Fitting a minibinder to the KTSC domain of a Flavobacteriia protein

An arginine projected from a target helix in the middle of the binding site, offering both a greasy stalk and a charged tip. On one side of it lay a hydrophobic patch bordered by strands and loops, and on the other the helix continued with mostly polar side chains. The target was a KTSC domain-containing protein from a Flavobacteriia bacterium, and the binder was a helical protein of 76 residues.

Target sequence: MRLLLEIPHSKYKIQWFHYNNKYILKIELGTFEQIFKIDETEITQIDELSSMVNGLFLDHCLNRFIQMRTDWNNIIQNK

Starting binder sequence: SMPNRLNNMQHKAFLIALARGDRDGLRIVKKTIQKIIDFLERELKKKMSKKERREYKFAVTQLKNTKAIIEVILSR

This is the structural model for those sequences.
Amino acid sequence: MRLLLEIPHSKYKIQWFHYNNKYILKIELGTFEQIFKIDETEITQIDELSSMVNGLFLDHCLNRFIQMRTDWNNIIQNK
Amino acid sequence: SMPNRLNNMQHKAFLIALARGDRDGLRIVKKTIQKIIDFLERELKKKMSKKERREYKFAVTQLKNTKAIIEVILSR
């Protein structure tokens, strides 16, 4: 897995990787991460990788992190 | 357990402040979370059972996760 690009963000760690003919986006907050994969043939210019990670997408990532924290907590506390 | 209760109380307070759009409430919850983290980490330096240590560590981790989420919200 090769690191292509790190997108600066004040709170998230946001990285694009290249692996097995795919571009892989990883967004990390605390002990959680979200992973998204796209076939490399869907991207014609590398600049697209940066622009795809926009404010609306990151707002939705935040909502998912909130739910992930809630759900994971319930699973562990109820085991 | 006490660590589980503290964790759950703060996450509920977070969700309430979030639903209300109460940024000052979020700042208060963040500060309270930090005080609880500091307390639990001090207790973790003491002898405790394996079960208690797991519960304390889990609560600290989840409180840190809620704190990180609040920090994202307040940075916007």

All structures and binding changes described here came from a model's predictions, not from experiments. The central arginine was the target's R69. The binder's first helix faced the target's I66, T70, N73 and Q77, while its third helix ran across R69 toward L29, T31 and L62. Each trial altered the template, meaning the best design up to that point, and was compared with it.

The first trial, F58L in the binder's third helix, increased predicted affinity. The phenylalanine had rested on the target's N73 and I76, whereas leucine touched only I76, and the binder's H11 gained contact with T70 and N73 of the target. The smaller side chain may have let the first helix settle closer. F58L entered the template.

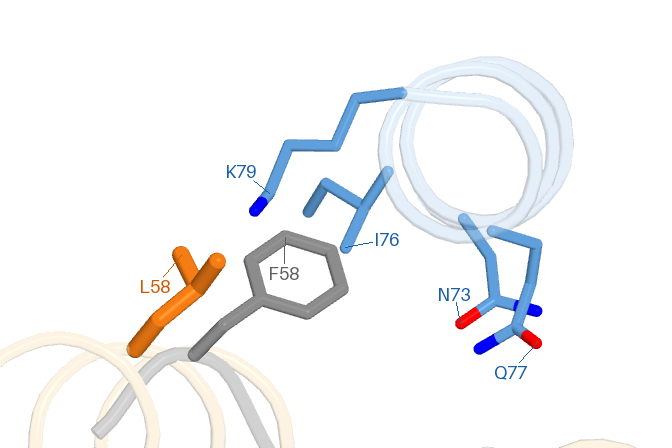
F58L beside the target's N73 and I76, with the old side chain in gray, the new one in orange and target residues in blue. Throughout, dashed lines are the polar contacts of just the one model drawn; the discussion ignores those that don't recur across predictions.

With I69A, also in the third helix, the binder was predicted to bind far more weakly. The isoleucine had packed against the target's I66 and R69, and without it the model could not place the binder reliably. A methyl group probably left too much of this hydrophobic surface uncovered.

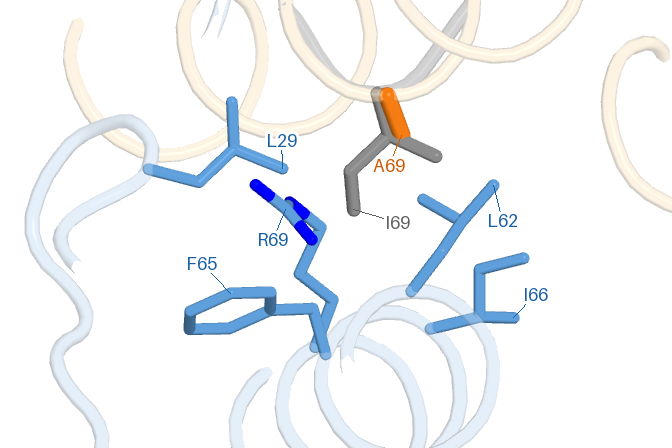
I69A with the target's L62, F65, I66 and R69.

N7Q and Q10I, made together in the first helix, came out ahead in the prediction. The binder's Q7 made the same hydrogen bonds to the target's R69 and N73 that asparagine had, and position 10 had no consistent target contact before or after. The contacts thus explained little, and neither substitution could be credited alone. Both were kept.

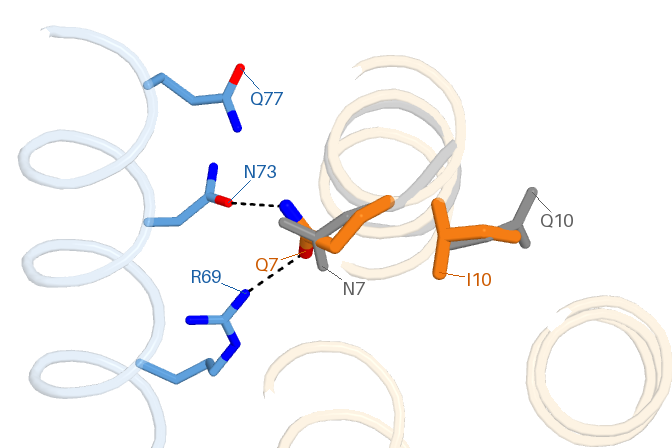
N7Q and Q10I, shown with the target's R69, N73 and Q77.

Pairing Q62L with I69V in the third helix decreased predicted affinity. Leucine at binder position 62 still touched the target's I76 but gave up glutamine's hydrogen bond and packing with R69. Valine kept the isoleucine's partners, although the binder's F14 lost touch with the target's I66. Either the missing polar group or the reduced bulk could have been responsible, and the pair was dropped.

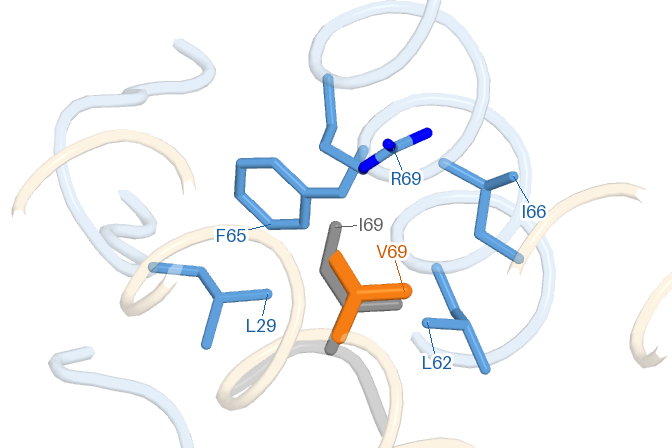
I69V with the target's L29, L62, I66 and R69.

E71D left predicted affinity essentially unchanged. Both acids lay against the target's K11, suggesting that this spot on the third helix could tolerate a shorter side chain. The template retained glutamate.

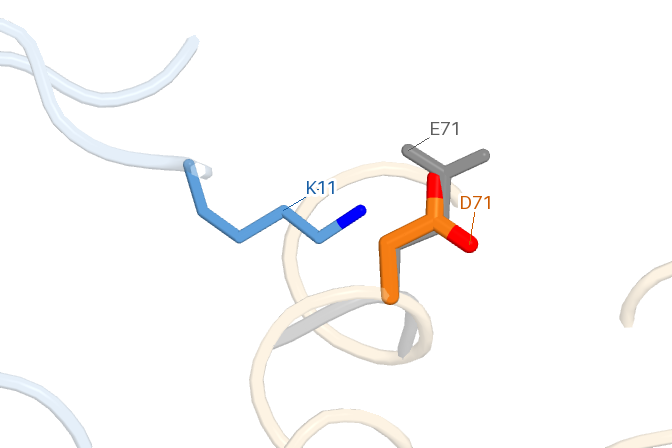
E71D next to the target's K11.

At the next binder position, V72E came out far behind in the prediction. Valine had nestled among the target's K11, Y12, L29 and L62, but the glutamate variant had no dependable docked arrangement. Burying a carboxylate strips it of water, a cost that this largely nonpolar pocket was unlikely to repay.

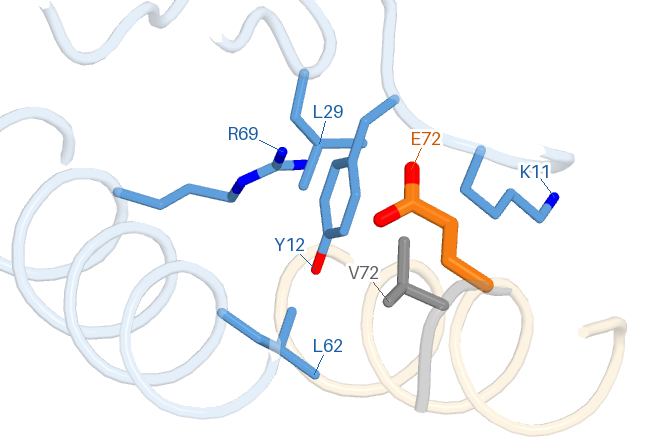
V72E among the target's K11, Y12, L29 and L62.

The combination of A68P and R76F was predicted to bind much more weakly. The binder's A68 had touched the target's L29, while R76, just past the third helix, had formed a salt bridge with the target's D59 and leaned on L62. The model found no convincing complex for the variant. Proline can disrupt a helix and phenylalanine cannot pair with an acid, but their effects could not be separated.

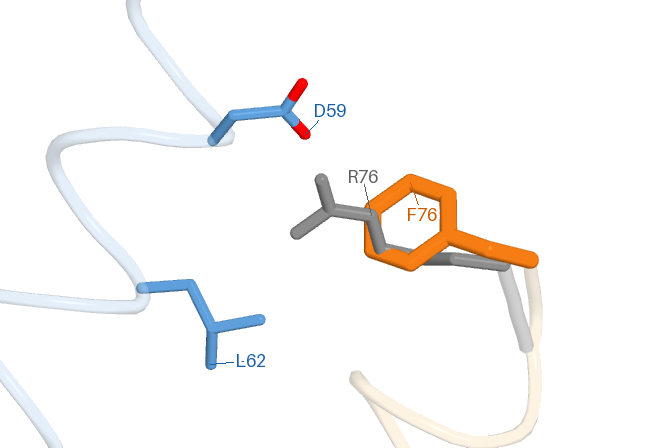
R76F near the target's D59 and L62.

N65I, in the third helix, sharply decreased predicted affinity. Asparagine had hydrogen-bonded to the target's T31, including its backbone, and packed on F32. Isoleucine lay against the target's L29, G30 and F32 but could form no such bonds, and the binder's A68 and V72 lost contact with L29 and Y12, respectively. Added hydrophobic contact apparently could not replace a well-placed polar group.

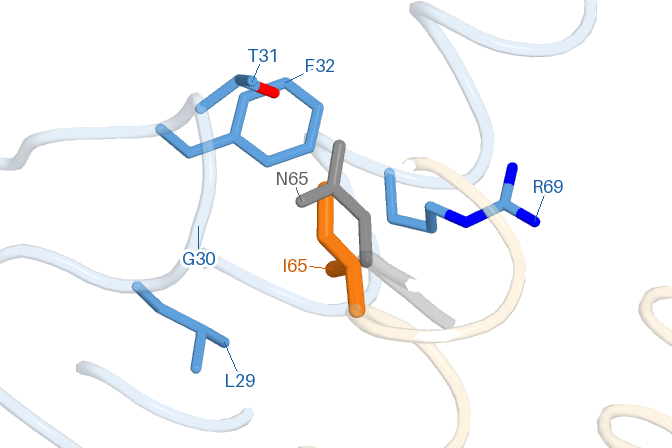
N65I with the target's L29, G30, T31 and F32.

For S75D, near the end of the third helix, the prediction was about level with the template. Serine had only grazed the target's K11, while aspartate formed a hydrogen bond to S10. Such a bond at the rim probably gained little over bonding to water, and the substitution was not kept.

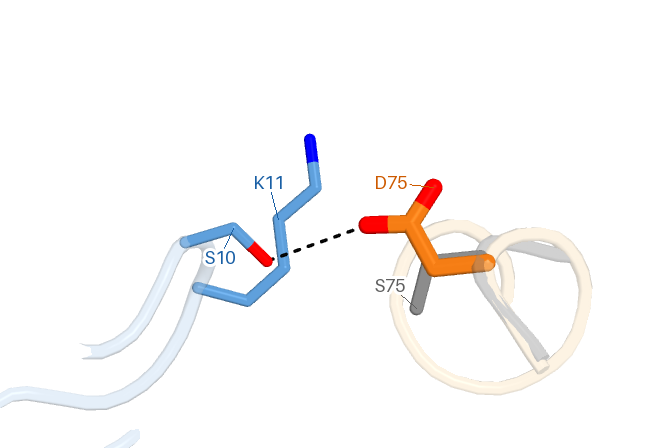
S75D beside the target's S10 and K11.

With N65D, the binder was predicted to bind more tightly. Aspartate preserved the hydrogen bonds to the target's T31 and the contact with F32, and it also packed against T31. The binder's Q7 and T66 both lost hydrogen bonds to the target's R69. A charged group of nearly the same shape may have accepted the bonds from T31 more strongly, or benefited from the positive charge of R69 nearby, although no salt bridge appeared. D65 became part of the template.

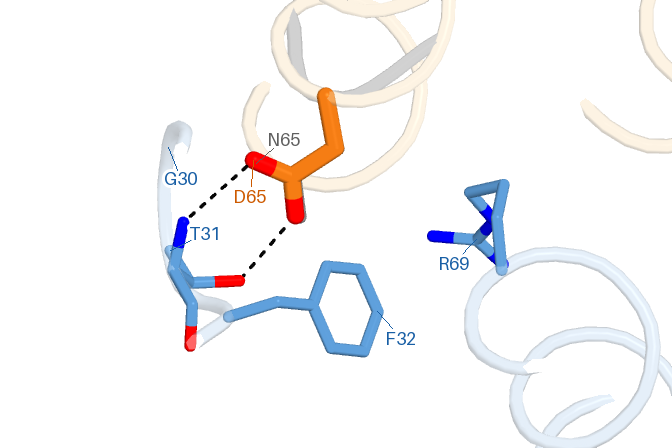
N65D with the target's T31, F32 and R69.

In the first helix, F14I caused a large decrease in predicted affinity. The aromatic ring had lain on the target's I66, which isoleucine did not consistently reach. Neighboring contacts shifted as well, with the binder's Q7 losing its bond to the target's N73 and H11 coming away from R69. The ring may therefore have helped to position the whole helix.

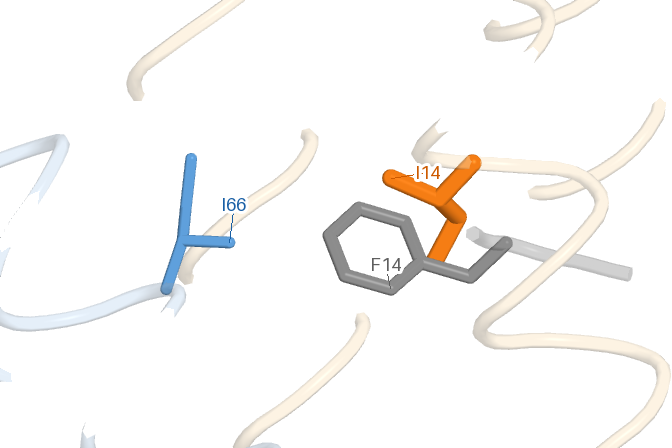
F14I and the target's I66.

Q62W came out well behind in the prediction. The binder's glutamine had hydrogen-bonded to the target's R69 and touched I76. Tryptophan still packed on R69 but bonded to N73 instead, while the binder's N4 and N8 lost their respective bonds to Q77 and N73. The bulky ring seemed to disturb the polar network. Like leucine earlier, it also failed to bond to R69.

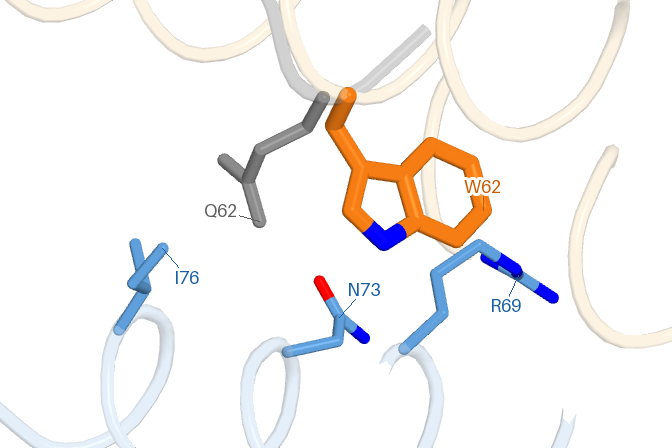
Q62W among the target's R69, N73 and I76.

L18V made no appreciable difference to predicted affinity. This first-helix leucine had packed on the target's I66, and valine only brushed it, so the contact appeared to be a minor one. Leucine stayed in the template.

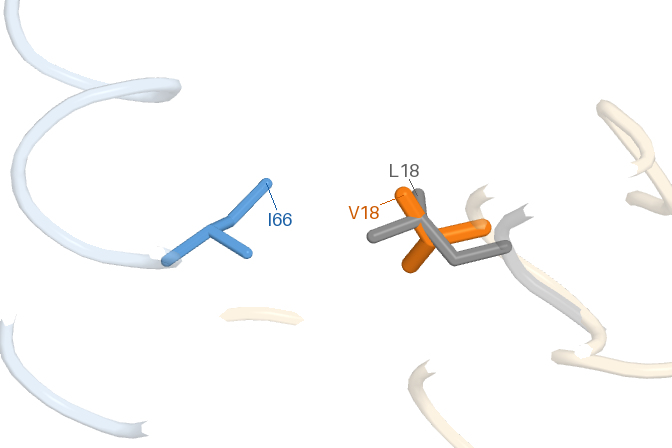
L18V near the target's I66.

Near the binder's amino terminus, N4G also gave a prediction close to the template's. Removing the side chain removed a hydrogen bond to the target's Q77, which was probably too exposed to contribute much. The substitution was not carried forward.

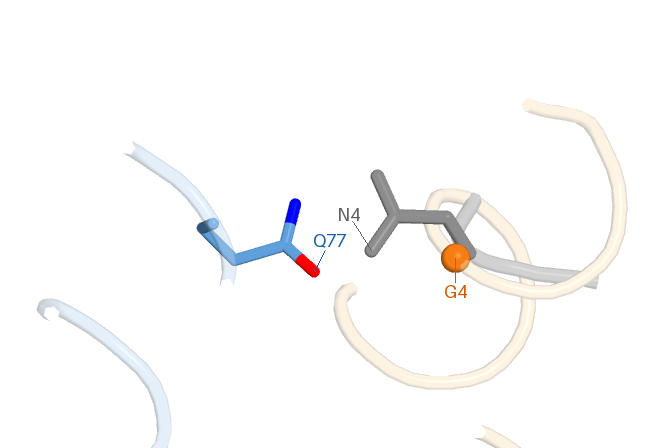
N4G beside the target's Q77.

With I73L in the third helix, predicted affinity held steady. Isoleucine had touched the target's L62, and leucine reached both L62 and I66. Either hydrophobic shape seemed adequate, and the template kept isoleucine.

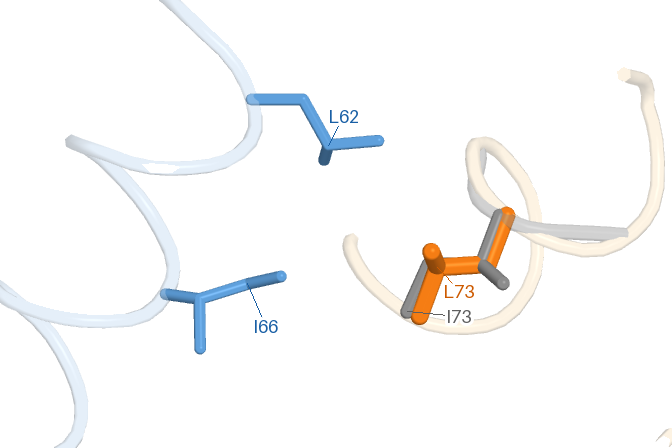
I73L with the target's L62 and I66.

S75W was predicted to bind about as tightly as the template. Where the binder's serine had scarcely met the target, tryptophan lay against H9 and K11 and hydrogen-bonded to S10. As with aspartate here, new contacts along the target's edge brought no evident benefit, and serine remained.

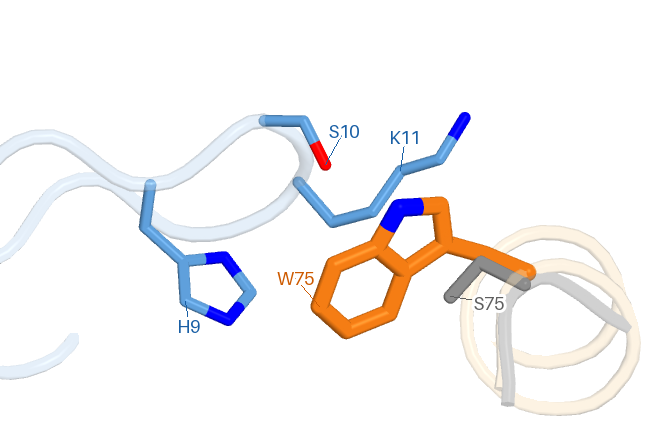
S75W against the target's H9, S10 and K11.

L15T and R76K together came out roughly even in the prediction and were not adopted. Threonine lost the faint contact between the binder's L15 and the target's T70. Lysine no longer packed on the target's L62 but kept the salt bridge to D59, suggesting that either basic residue could serve. The binder's F14 also lost contact with the target's I66, so that loss alone might not explain the earlier F14I result.

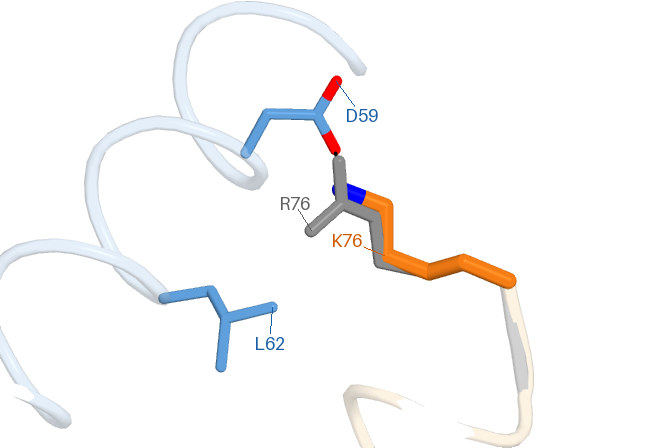
R76K with the target's D59 and L62.

Q7Y and L15M, both in the first helix, greatly decreased predicted affinity. Tyrosine retained glutamine's bond to the target's N73, packed against it and added a bond to R69, while methionine, like leucine, only skimmed T70. However, the binder's N8 lost its bond to N73, and H11 no longer packed on R69. Crowding by the ring was a plausible cause, though it was never tested alone.

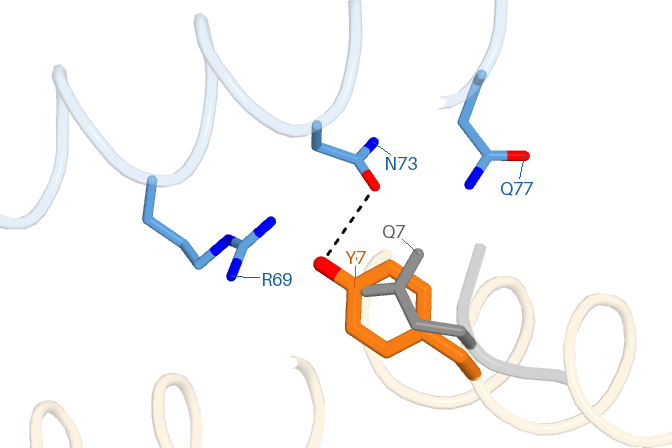
Q7Y with the target's R69, N73 and Q77.

With D65E, the binder was predicted to bind far more weakly. Glutamate kept the hydrogen bonds to the target's T31 and even formed a salt bridge with R69. Yet the binder's A68 and V72 came away from the target's L29, and I73 from L62. The extra methylene probably displaced the third helix. Taken with asparagine, aspartate and isoleucine, this result suggested that the position needed a side chain both polar and short.

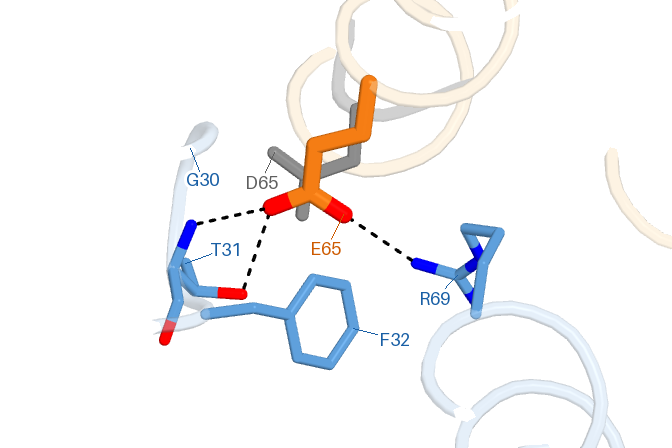
D65E with the target's G30, T31, F32 and R69.

The best design overall carried F58L, N7Q, Q10I and N65D. It came out far ahead of the starting binder in the prediction, and its interface was modelled with confidence.

Final binder sequence: SMPNRLQNMIHKAFLIALARGDRDGLRIVKKTIQKIIDFLERELKKKMSKKERREYKLAVTQLKDTKAIIEVILSR

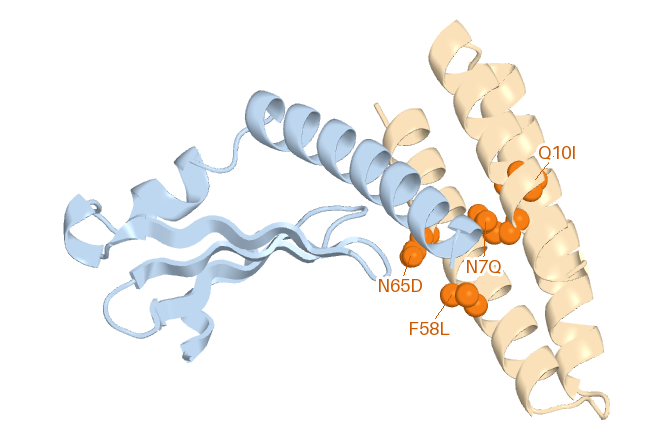
The final complex, with the target in pale blue, the binder in pale orange and the side chains that differ from the start as orange spheres.

For this target, the predictions favored a closely fitted hydrophobic center, with binder I69 on the target's I66 and R69, V72 in the pocket bounded by Y12, L29 and L62, and the ring of F14 near I66. Around it they favored a short acid at binder position 65 facing the target's T31, glutamine at 62 facing R69, and leucine at 58 against I76. Glutamine at 7 with isoleucine at 10, and a basic residue at 76 opposite the target's D59, had support only from paired substitutions. Binder positions 4, 18, 71, 73 and 75 tolerated the replacements tried. The predictions argued against cutting position 69 down to alanine, placing a charge at 72, replacing the ring at 14 with isoleucine, using a longer or nonpolar residue at 65, and crowding the target's R69 and N73 with large aromatic side chains.